The target is a DUF2007 domain-containing protein from an Acidobacteriota bacterium; DUF marks a domain of unknown function. The chain modelled here may be only one domain of the protein.

Target sequence: MQHDTLVPVFTAGDLSANAEAEVLKALLESAGIPAIIRHTPPTFQRPGGVSLLVLSGDQSDAEELIRDAREEAIEAD

The binder is a nanobody, a single antibody domain that reaches its target mainly through three loops, CDR1, CDR2 and CDR3.

Starting nanobody: QVQLVETGGGLVQAGGSLRLSCAASGNISRYLYTGWFRQAPGKQRELVAAIFVRGNIVYADSVKGRFTISRDNTKGSVYLQMNSLKPEDTAVYYCAAVWIYRDGSSTDYWGRGTQVTVSS

A model of the two together, with the target as the first chain:
Amino acid sequence: MQHDTLVPVFTAGDLSANAEAEVLKALLESAGIPAIIRHTPPTFQRPGGVSLLVLSGDQSDAEELIRDAREEAIEAD
Amino acid sequence: QVQLVETGGGLVQAGGSLRLSCAASGNISRYLYTGWFRQAPGKQRELVAAIFVRGNIVYADSVKGRFTISRDNTKGSVYLQMNSLKPEDTAVYYCAAVWIYRDGSSTDYWGRGTQVTVSS
């Protein structure tokens, strides 16, 4: 119970990354990992942001899935 | 510079089908994903379906079983077959792609959109 907190597995410092967050959320959920998107509203001093959160017990699996997807795209060059 | 162009939108009656196409002017085999988003009037843009560079496919729950995304790797084109259309599917549909650079940063590209209208 005290190990079931929400932790970020993807963050971006502007709201234009919301589409990527939605794709990654769907990727995690297709693998059985529940995920939610949290938006941080912009202020005069800072741009807003987007976070993709999972339960802490799923963190390692979620990060691995995201990493594998990203590494394949990077190495395709 | 990548340009994405959607075609195939139109007016269709509920229960009907449409097929959307997205043509890319560059090499899309290096994108993290290519996919479809939609935006209905007064709503935020939402994911419909995406296909990753490795072939993994994801769908929004609202379209599972009705929509099918596919990719022609030779042409670099991505398609969305939409069956059993409902009025709730009425929206502008956008093709999008995400390019990943070696430093881990990304750039996204968006098409101009194609209107899909489903009448009851």

Residues are numbered sequentially along each chain, not by an antibody scheme.

The site lies on two target helices. One offers A19, E20, E22, V23, A26 and L27; the other offers A69, R70, E72, A73 and I74, with D77 just beyond it at the chain's end. It is a greasy strip edged with acids, with R70 as a basic exception. In the starting model, the binder's F52 packs on V23, L27 and A69, its L32 sits on A69 and R70, and its R30 and R54 form salt bridges with D77 and E72.

Structures and outcomes alike are computed, not measured, so a real experiment could disagree with any of them.

## Y101S in CDR3

The first mutant replaces Y101, near the tip of CDR3, with serine. It is expected to bind about as well as the starting design, which remains the running best. Y101 only grazes the target's I74, and S101 does the same. A large aromatic ring gives way to a small polar group with little consequence, probably because the side chain has so little contact to lose.

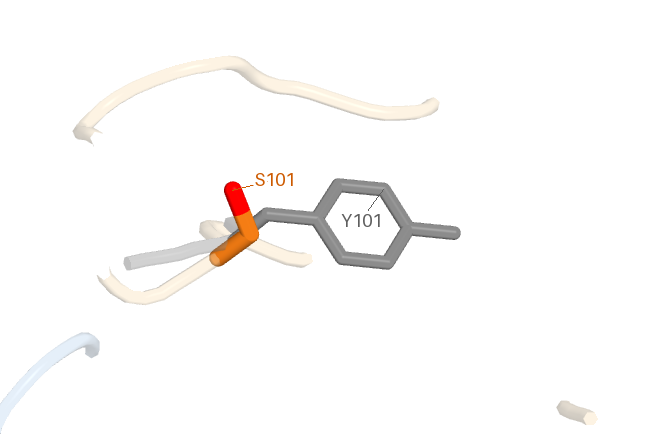
Close-up of Y101S, old side chain gray and new one orange, with no target residue (blue in these views) close enough to be drawn. Throughout, dashed lines are the polar contacts of just the one model drawn; the description keeps to bonds found in a majority of the models.

## Y33K in CDR1

Here lysine replaces Y33, which packs on the target's E20 and V23. The modelled interaction is essentially unchanged, and the running best stays. K33 forms a salt bridge with E20, as suits a positive charge beside an acid. Around it, R30 gains a hydrogen bond to the backbone of A76, while F37 loses its packing on V23 and L47 loses its backbone hydrogen bond to E22. The new charge pairing may roughly pay for the lost contacts.

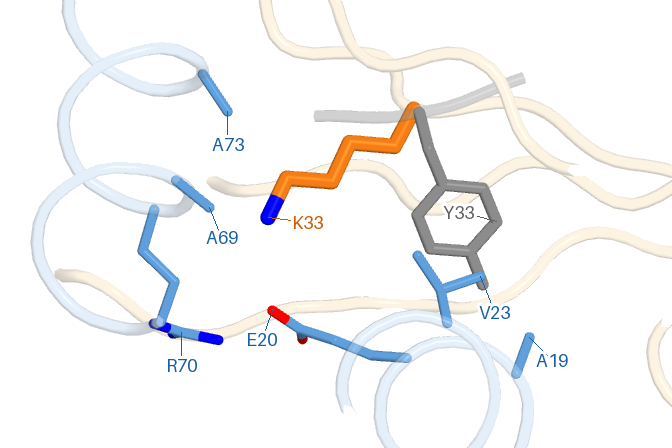
Close-up of Y33K, with the target's A19, E20, V23, A69, R70 and A73.

## A50D/G104F in CDR2 and CDR3

This mutant puts aspartate at A50 and phenylalanine at G104. It is expected to be a weaker binder, so neither replacement is kept. In the running best, A50 packs on the target's V23, and G104 makes a backbone hydrogen bond to R70. The model places neither new residue dependably, so their contacts can't be read. A charge facing greasy V23 is a plausible problem, but the pair doesn't show which replacement does the harm.

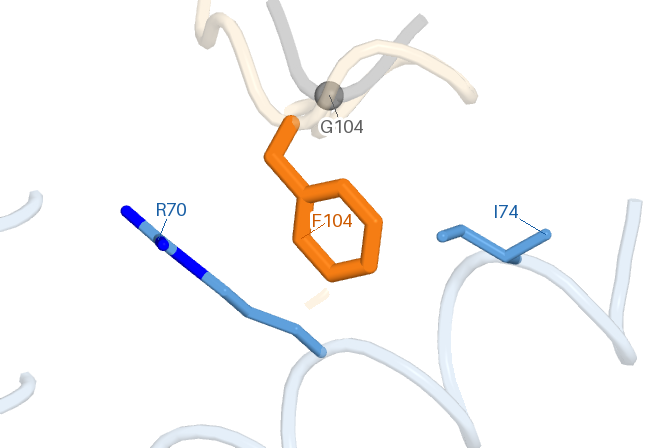
Close-up of the G104F replacement, with the target's R70 and I74.

## A50Q in CDR2

A50 changes again, this time alone and to glutamine. The modelled interaction gets weaker, and the running best keeps its alanine. A50 is a small side chain resting on the target's V23; glutamine is longer and polar, and its position in the model is uncertain. The likely reason is that this spot beside V23 has little use for a bigger, polar group.

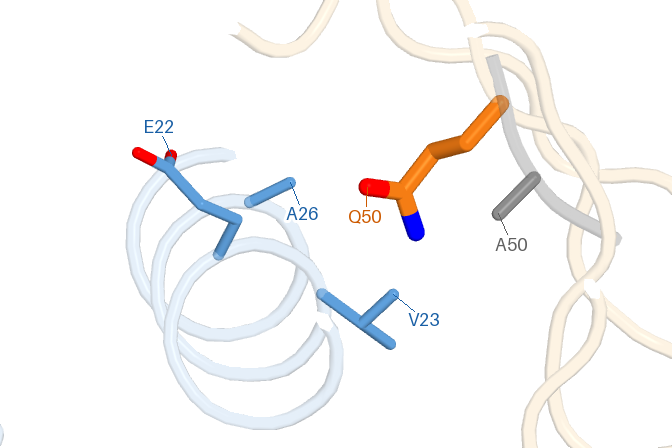
Close-up of A50Q, with the target's E22, V23 and A26.

## Y101F in CDR3

Phenylalanine now takes the place of Y101, which keeps the ring and removes only the hydroxyl. No real change in binding is predicted, and the running best stands. F101 still just brushes the target's I74. Nearby, S106 loses its hydrogen bond to E20, apparently at little cost. Like the serine before it, this replacement suggests that position 101 has little say in binding.

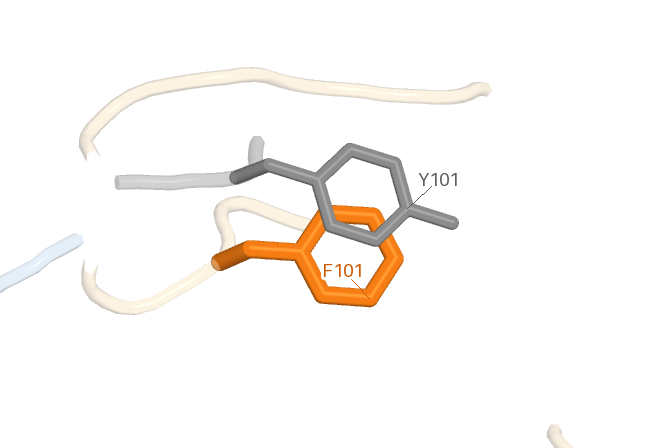
Close-up of Y101F, with no target residue close enough to be drawn.

## R54K/I100V/G104I in CDR2 and CDR3

Three replacements come together: lysine for R54, valine for I100 and isoleucine for G104. The mutant is expected to bind about as well as the running best, which is retained. Before the change, R54 has a salt bridge with the target's E72, I100 packs on A73 and I74, and G104 makes its backbone hydrogen bond to R70. None of the new residues is placed reliably. K54 does keep the positive charge that suits E72, which may help the trio hold level, though gains and losses could also be cancelling out.

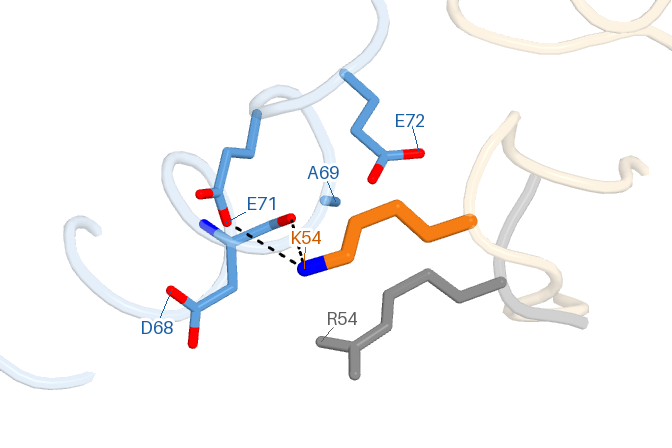
Close-up of the R54K replacement, with the target's D68, A69, E71 and E72.

## R30A in CDR1

Alanine replaces R30, removing the partner of the target's D77. Predicted binding barely moves, and the running best stays put. The salt bridge goes, and A30 has no lasting contact of its own. F37 also lets go of V23, and L47 loses its backbone hydrogen bond to E22, while Y33 gains packing on L24 and D108 on A17. The inference is that the charge pair with D77 is not essential here.

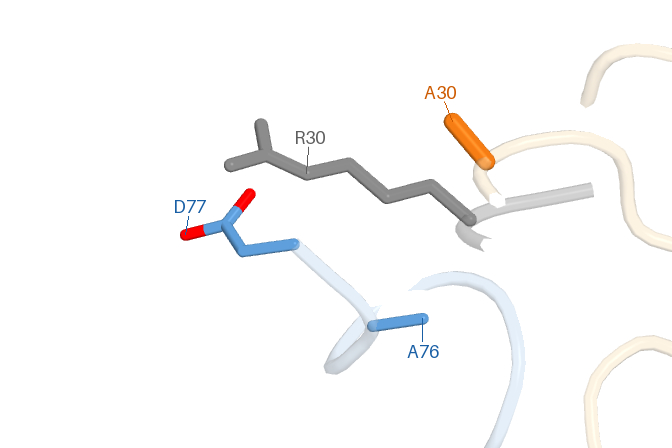
Close-up of R30A, with the target's A76 and D77.

## D108E in CDR3

Glutamate replaces D108, lengthening the side chain while keeping its negative charge. The modelled interaction is about as strong as before, so the running best is unchanged. D108 has only a glancing contact with the target's S16, whereas E108 makes a hydrogen bond to the backbone of E20. That gain doesn't lift the prediction, perhaps because another negative charge near acidic E20 offsets it.

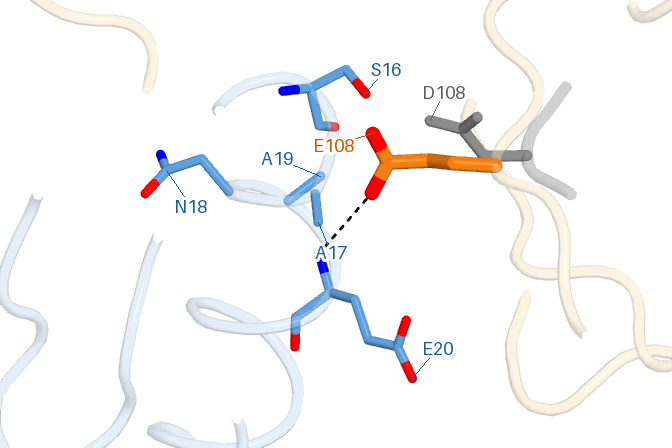
Close-up of D108E, with the target's S16, A17, N18, A19 and E20.

## Y33D/S106G in CDR1 and CDR3

Aspartate replaces Y33, and glycine replaces S106. This mutant is expected to be a weaker binder, and it is set aside. In the running best both residues meet the target's E20: Y33 packs on it and on V23, while S106 hydrogen-bonds to it. The new residues have no dependable placement. Negative D33 near negative E20 is a likely fault, all the more so since positive K33 held level, but the part played by S106G can't be separated out.

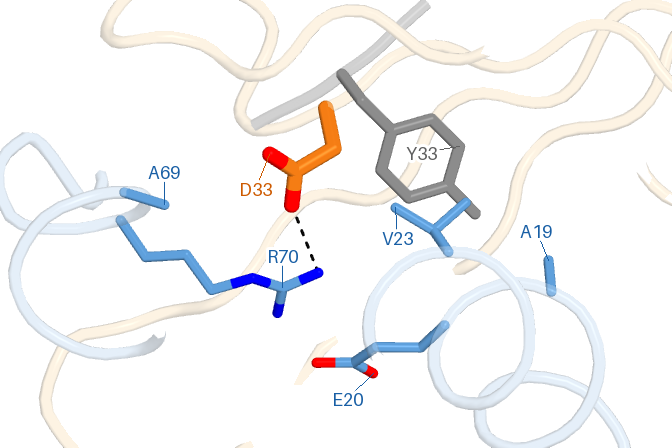
Close-up of the Y33D replacement, with the target's A19, E20, V23, A69 and R70.

## V98Q/I100L in CDR3

Glutamine replaces V98 and leucine replaces I100. The pair is expected to be a stronger binder and becomes the running best. V98 has no steady contact with the target, but Q98 packs on E20 and hydrogen-bonds to it. Position 100 moves from packing on A73 and I74 to packing on R70, and S106 gives up its own hydrogen bond to E20. A polar side chain suits E20, so Q98 may well contribute, though the two replacements are not tested apart.

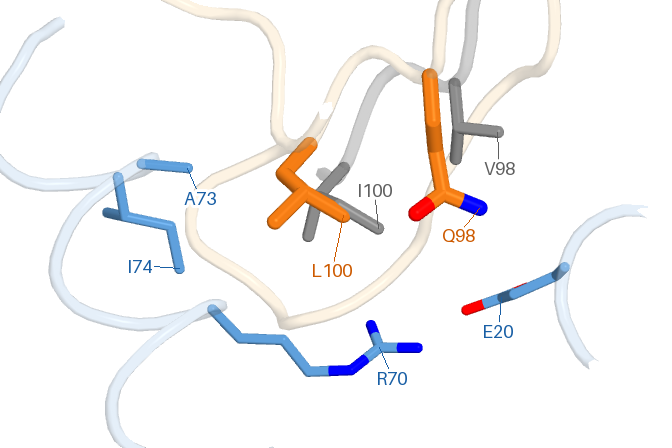
Close-up of V98Q/I100L, with the target's E20, R70, A73 and I74.

## L32M/F52Y/R54L in CDR1 and CDR2

On the new running best, methionine replaces L32, tyrosine replaces F52 and leucine replaces R54. The modelled interaction gets far weaker, and all three are dropped. Beforehand, L32 packs on the target's A69, R70 and A73, F52 on V23 and L27, and R54 on E72. The mutant's side chains can't be placed with confidence. One likely factor is that L54 has no charge to offer E72, but the blame can't be divided among the three.

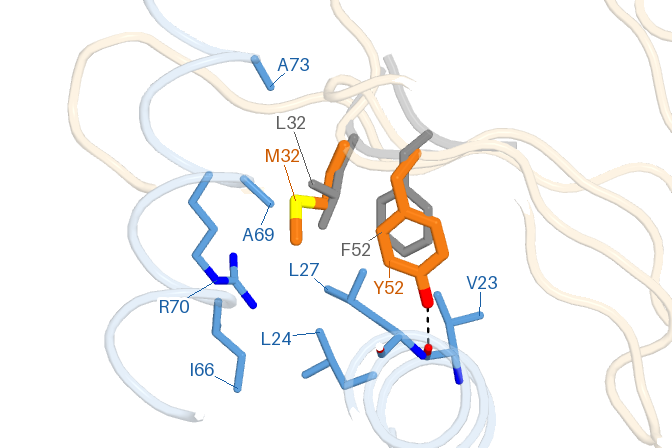
Close-up of the L32M and F52Y replacements, with the target's V23, L24, L27, I66, A69, R70 and A73.

## R30H/F52W/R54N in CDR1 and CDR2

Histidine replaces R30, tryptophan replaces F52 and asparagine replaces R54. This too is expected to be a far weaker binder, leaving the running best as it was. The original residues hold a salt bridge with the target's D77 (R30), packing on V23 and L27 (F52) and packing on E72 (R54). Again the new contacts are unreadable. Since R30A was tolerated, suspicion falls more on positions 52 and 54, where a bulkier ring and a lost charge are both plausible causes.

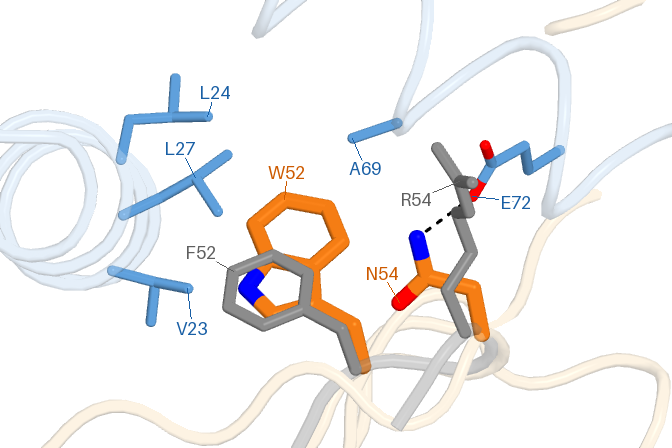
Close-up of the F52W and R54N replacements, with the target's V23, L24, L27, A69 and E72.

## I57T in CDR2

A single replacement puts threonine at I57. It is expected to be a far stronger binder and is carried forward as the running best. The contacts don't explain this: neither I57 nor T57 has a steady contact with the target. The effect may be indirect, through the binder itself, but nothing in the model's contacts shows how.

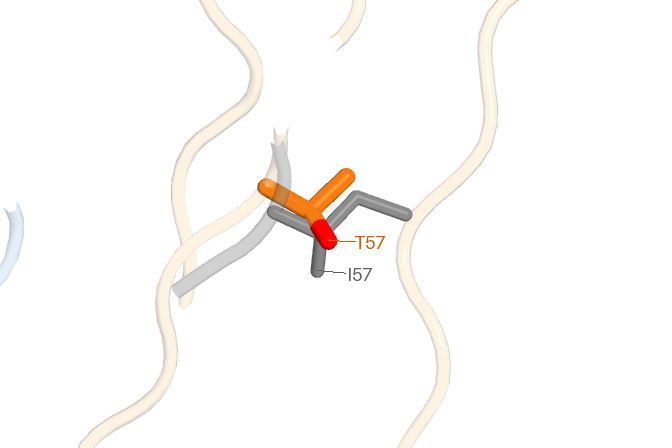
Close-up of I57T, with no target residue close enough to be drawn.

## L32Y in CDR1

Tyrosine replaces L32, which packs on the target's A69, R70 and A73. The modelled interaction gets stronger, and Y32 joins the running best. It packs on the same three residues. Y33 now packs on E20, while Q98 loses its packing there and F37 loses V23. D61 also ends up near E29, an unhelpful pairing of like charges. The aromatic ring probably suits this mixed patch, greasy at the alanines and charged at R70.

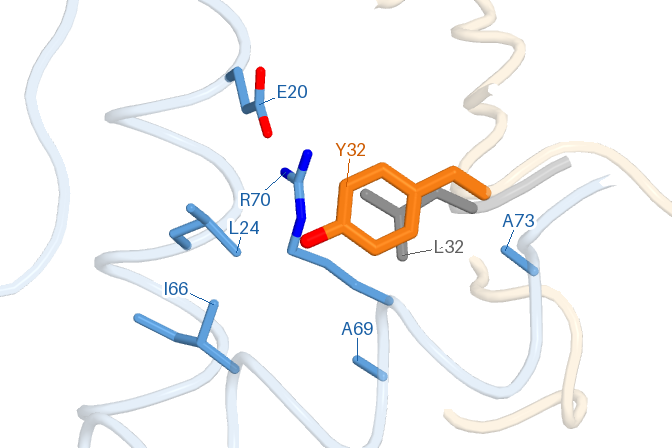
Close-up of L32Y, with the target's E20, L24, I66, A69, R70 and A73.

## A50S/N56I/V58T in CDR2

Serine replaces A50, isoleucine replaces N56 and threonine replaces V58. The mutant is expected to be a far weaker binder, and the running best goes on without it. Yet S50 still packs on the target's V23, and I56 gains packing on L27, which N56 merely grazed. T58 keeps A26 but loses L27, and D61 is no longer close to E29. These modest shifts don't account for so large a drop, and the three replacements can't be told apart.

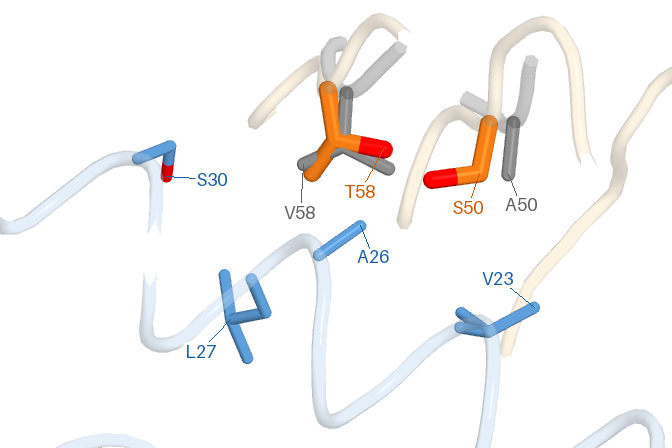
Close-up of the A50S and V58T replacements, with the target's V23, A26, L27 and S30.

## Y32T in CDR1

Position 32 changes once more, from tyrosine to threonine. A weaker binder is predicted, so Y32 stays in the running best. Y32 covers the target's A69, R70 and A73; T32 reaches only A69. Y33 also loses E20 and A50 loses V23, although R30 regains a salt bridge with D77 and F37 regains V23. The simplest reading is that threonine is too small to cover the patch.

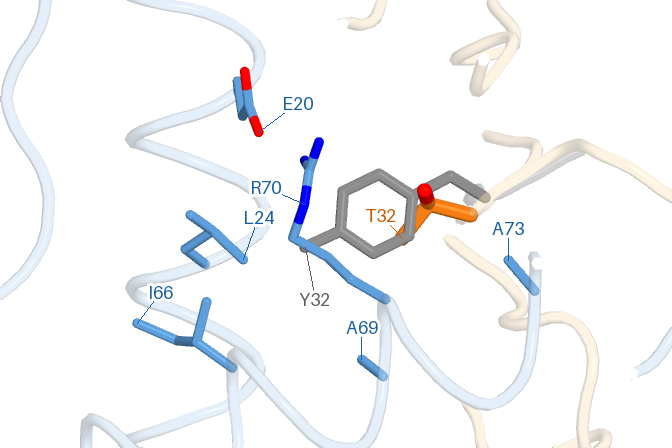
Close-up of Y32T, with the target's E20, L24, I66, A69, R70 and A73.

## R54Y/N56M/V58L in CDR2

Tyrosine replaces R54, methionine replaces N56 and leucine replaces V58. The modelled interaction gets far weaker, and the running best is kept. There, R54 has a salt bridge with the target's E72, V58 packs on A26 and L27, and N56 lightly touches L27. The replacements have no trustworthy positions. Y54 can't supply the positive charge that E72 favors, a likely part of the loss, but the larger side chains at 56 and 58 may matter as well.

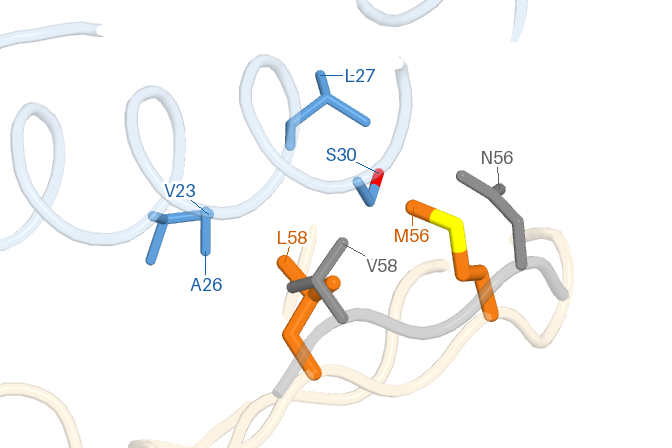
Close-up of the N56M and V58L replacements, with the target's V23, A26, L27 and S30.

## Y31F/L100I/D108I in CDR1 and CDR3

Phenylalanine replaces Y31, isoleucine returns at position 100 and isoleucine replaces D108. The trio is expected to be a stronger binder and becomes the running best. F31, like Y31, has no steady target contact, and I100 packs on the target's R70 and I74 just as L100 did. I108 lightly touches S16 and A19. Y32 now packs on E20 and hydrogen-bonds to it, and Q98 packs there again, while Y33 loses E20 and R102 loses I74. Removing D108's negative charge near E20 may help, but no single replacement can claim the gain.

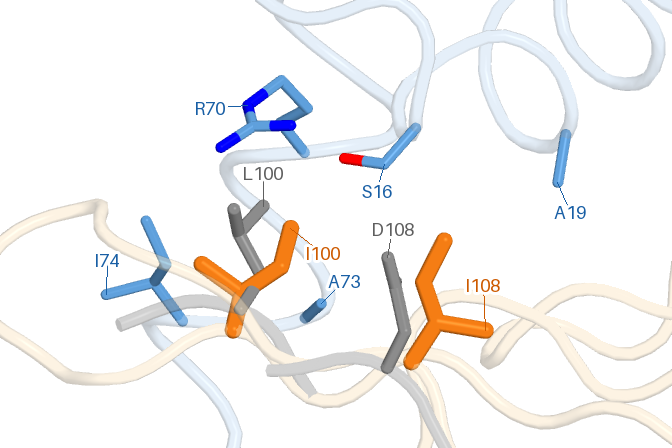
Close-up of the L100I and D108I replacements, with the target's S16, A19, R70, A73 and I74.

## The overall best

The last mutant is the best of the run, and is expected to be a far stronger binder than the starting design. It differs from the start by Y31F, L32Y, I57T, V98Q and D108I.

Final nanobody: QVQLVETGGGLVQAGGSLRLSCAASGNISRFYYTGWFRQAPGKQRELVAAIFVRGNTVYADSVKGRFTISRDNTKGSVYLQMNSLKPEDTAVYYCAAQWIYRDGSSTIYWGRGTQVTVSS

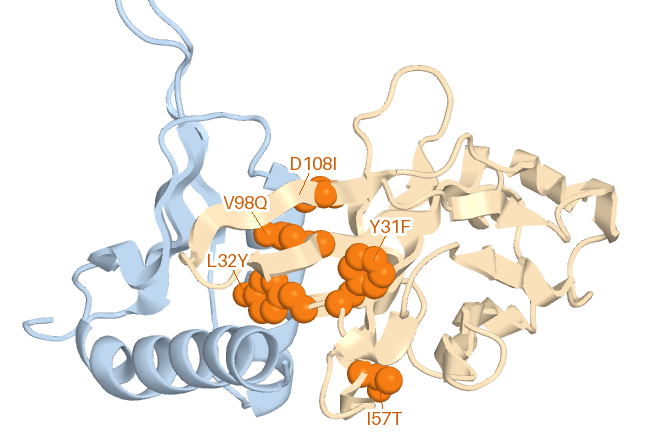
The whole final complex, target pale blue and binder pale orange, with the side chains that differ from the start as orange spheres.

## What this target wants from a binder

The predictions favor an aromatic side chain at position 32, lying over A69, R70 and A73. Tyrosine improves on leucine there, and threonine falls short. At position 50, beside V23, they favor small alanine: glutamine alone weakens the modelled interaction, and aspartate and serine appear only in losing combinations.

Near E72, a positive charge at position 54 looks valuable. Arginine is kept throughout and lysine sits in a combination that holds level, while leucine, asparagine and tyrosine all occur in far weaker ones. F52 and V58, which pack on the greasy strip, also look best left alone, though their replacements were never tested singly.

Around E20, the predictions lean toward polar or positive groups and away from added negative charge. Q98 fits this, and lysine at 33 is tolerated, while aspartate at 33 appears only in a losing pair. Isoleucine at 108 arrives in a winning trio, so its own share is unknown.

Some positions look forgiving: 101 accepts serine or phenylalanine, and R30 can become alanine despite its link to D77. And I57T, the one single replacement with a large predicted gain, touches nothing on the target, a reminder that contacts alone don't tell the whole story.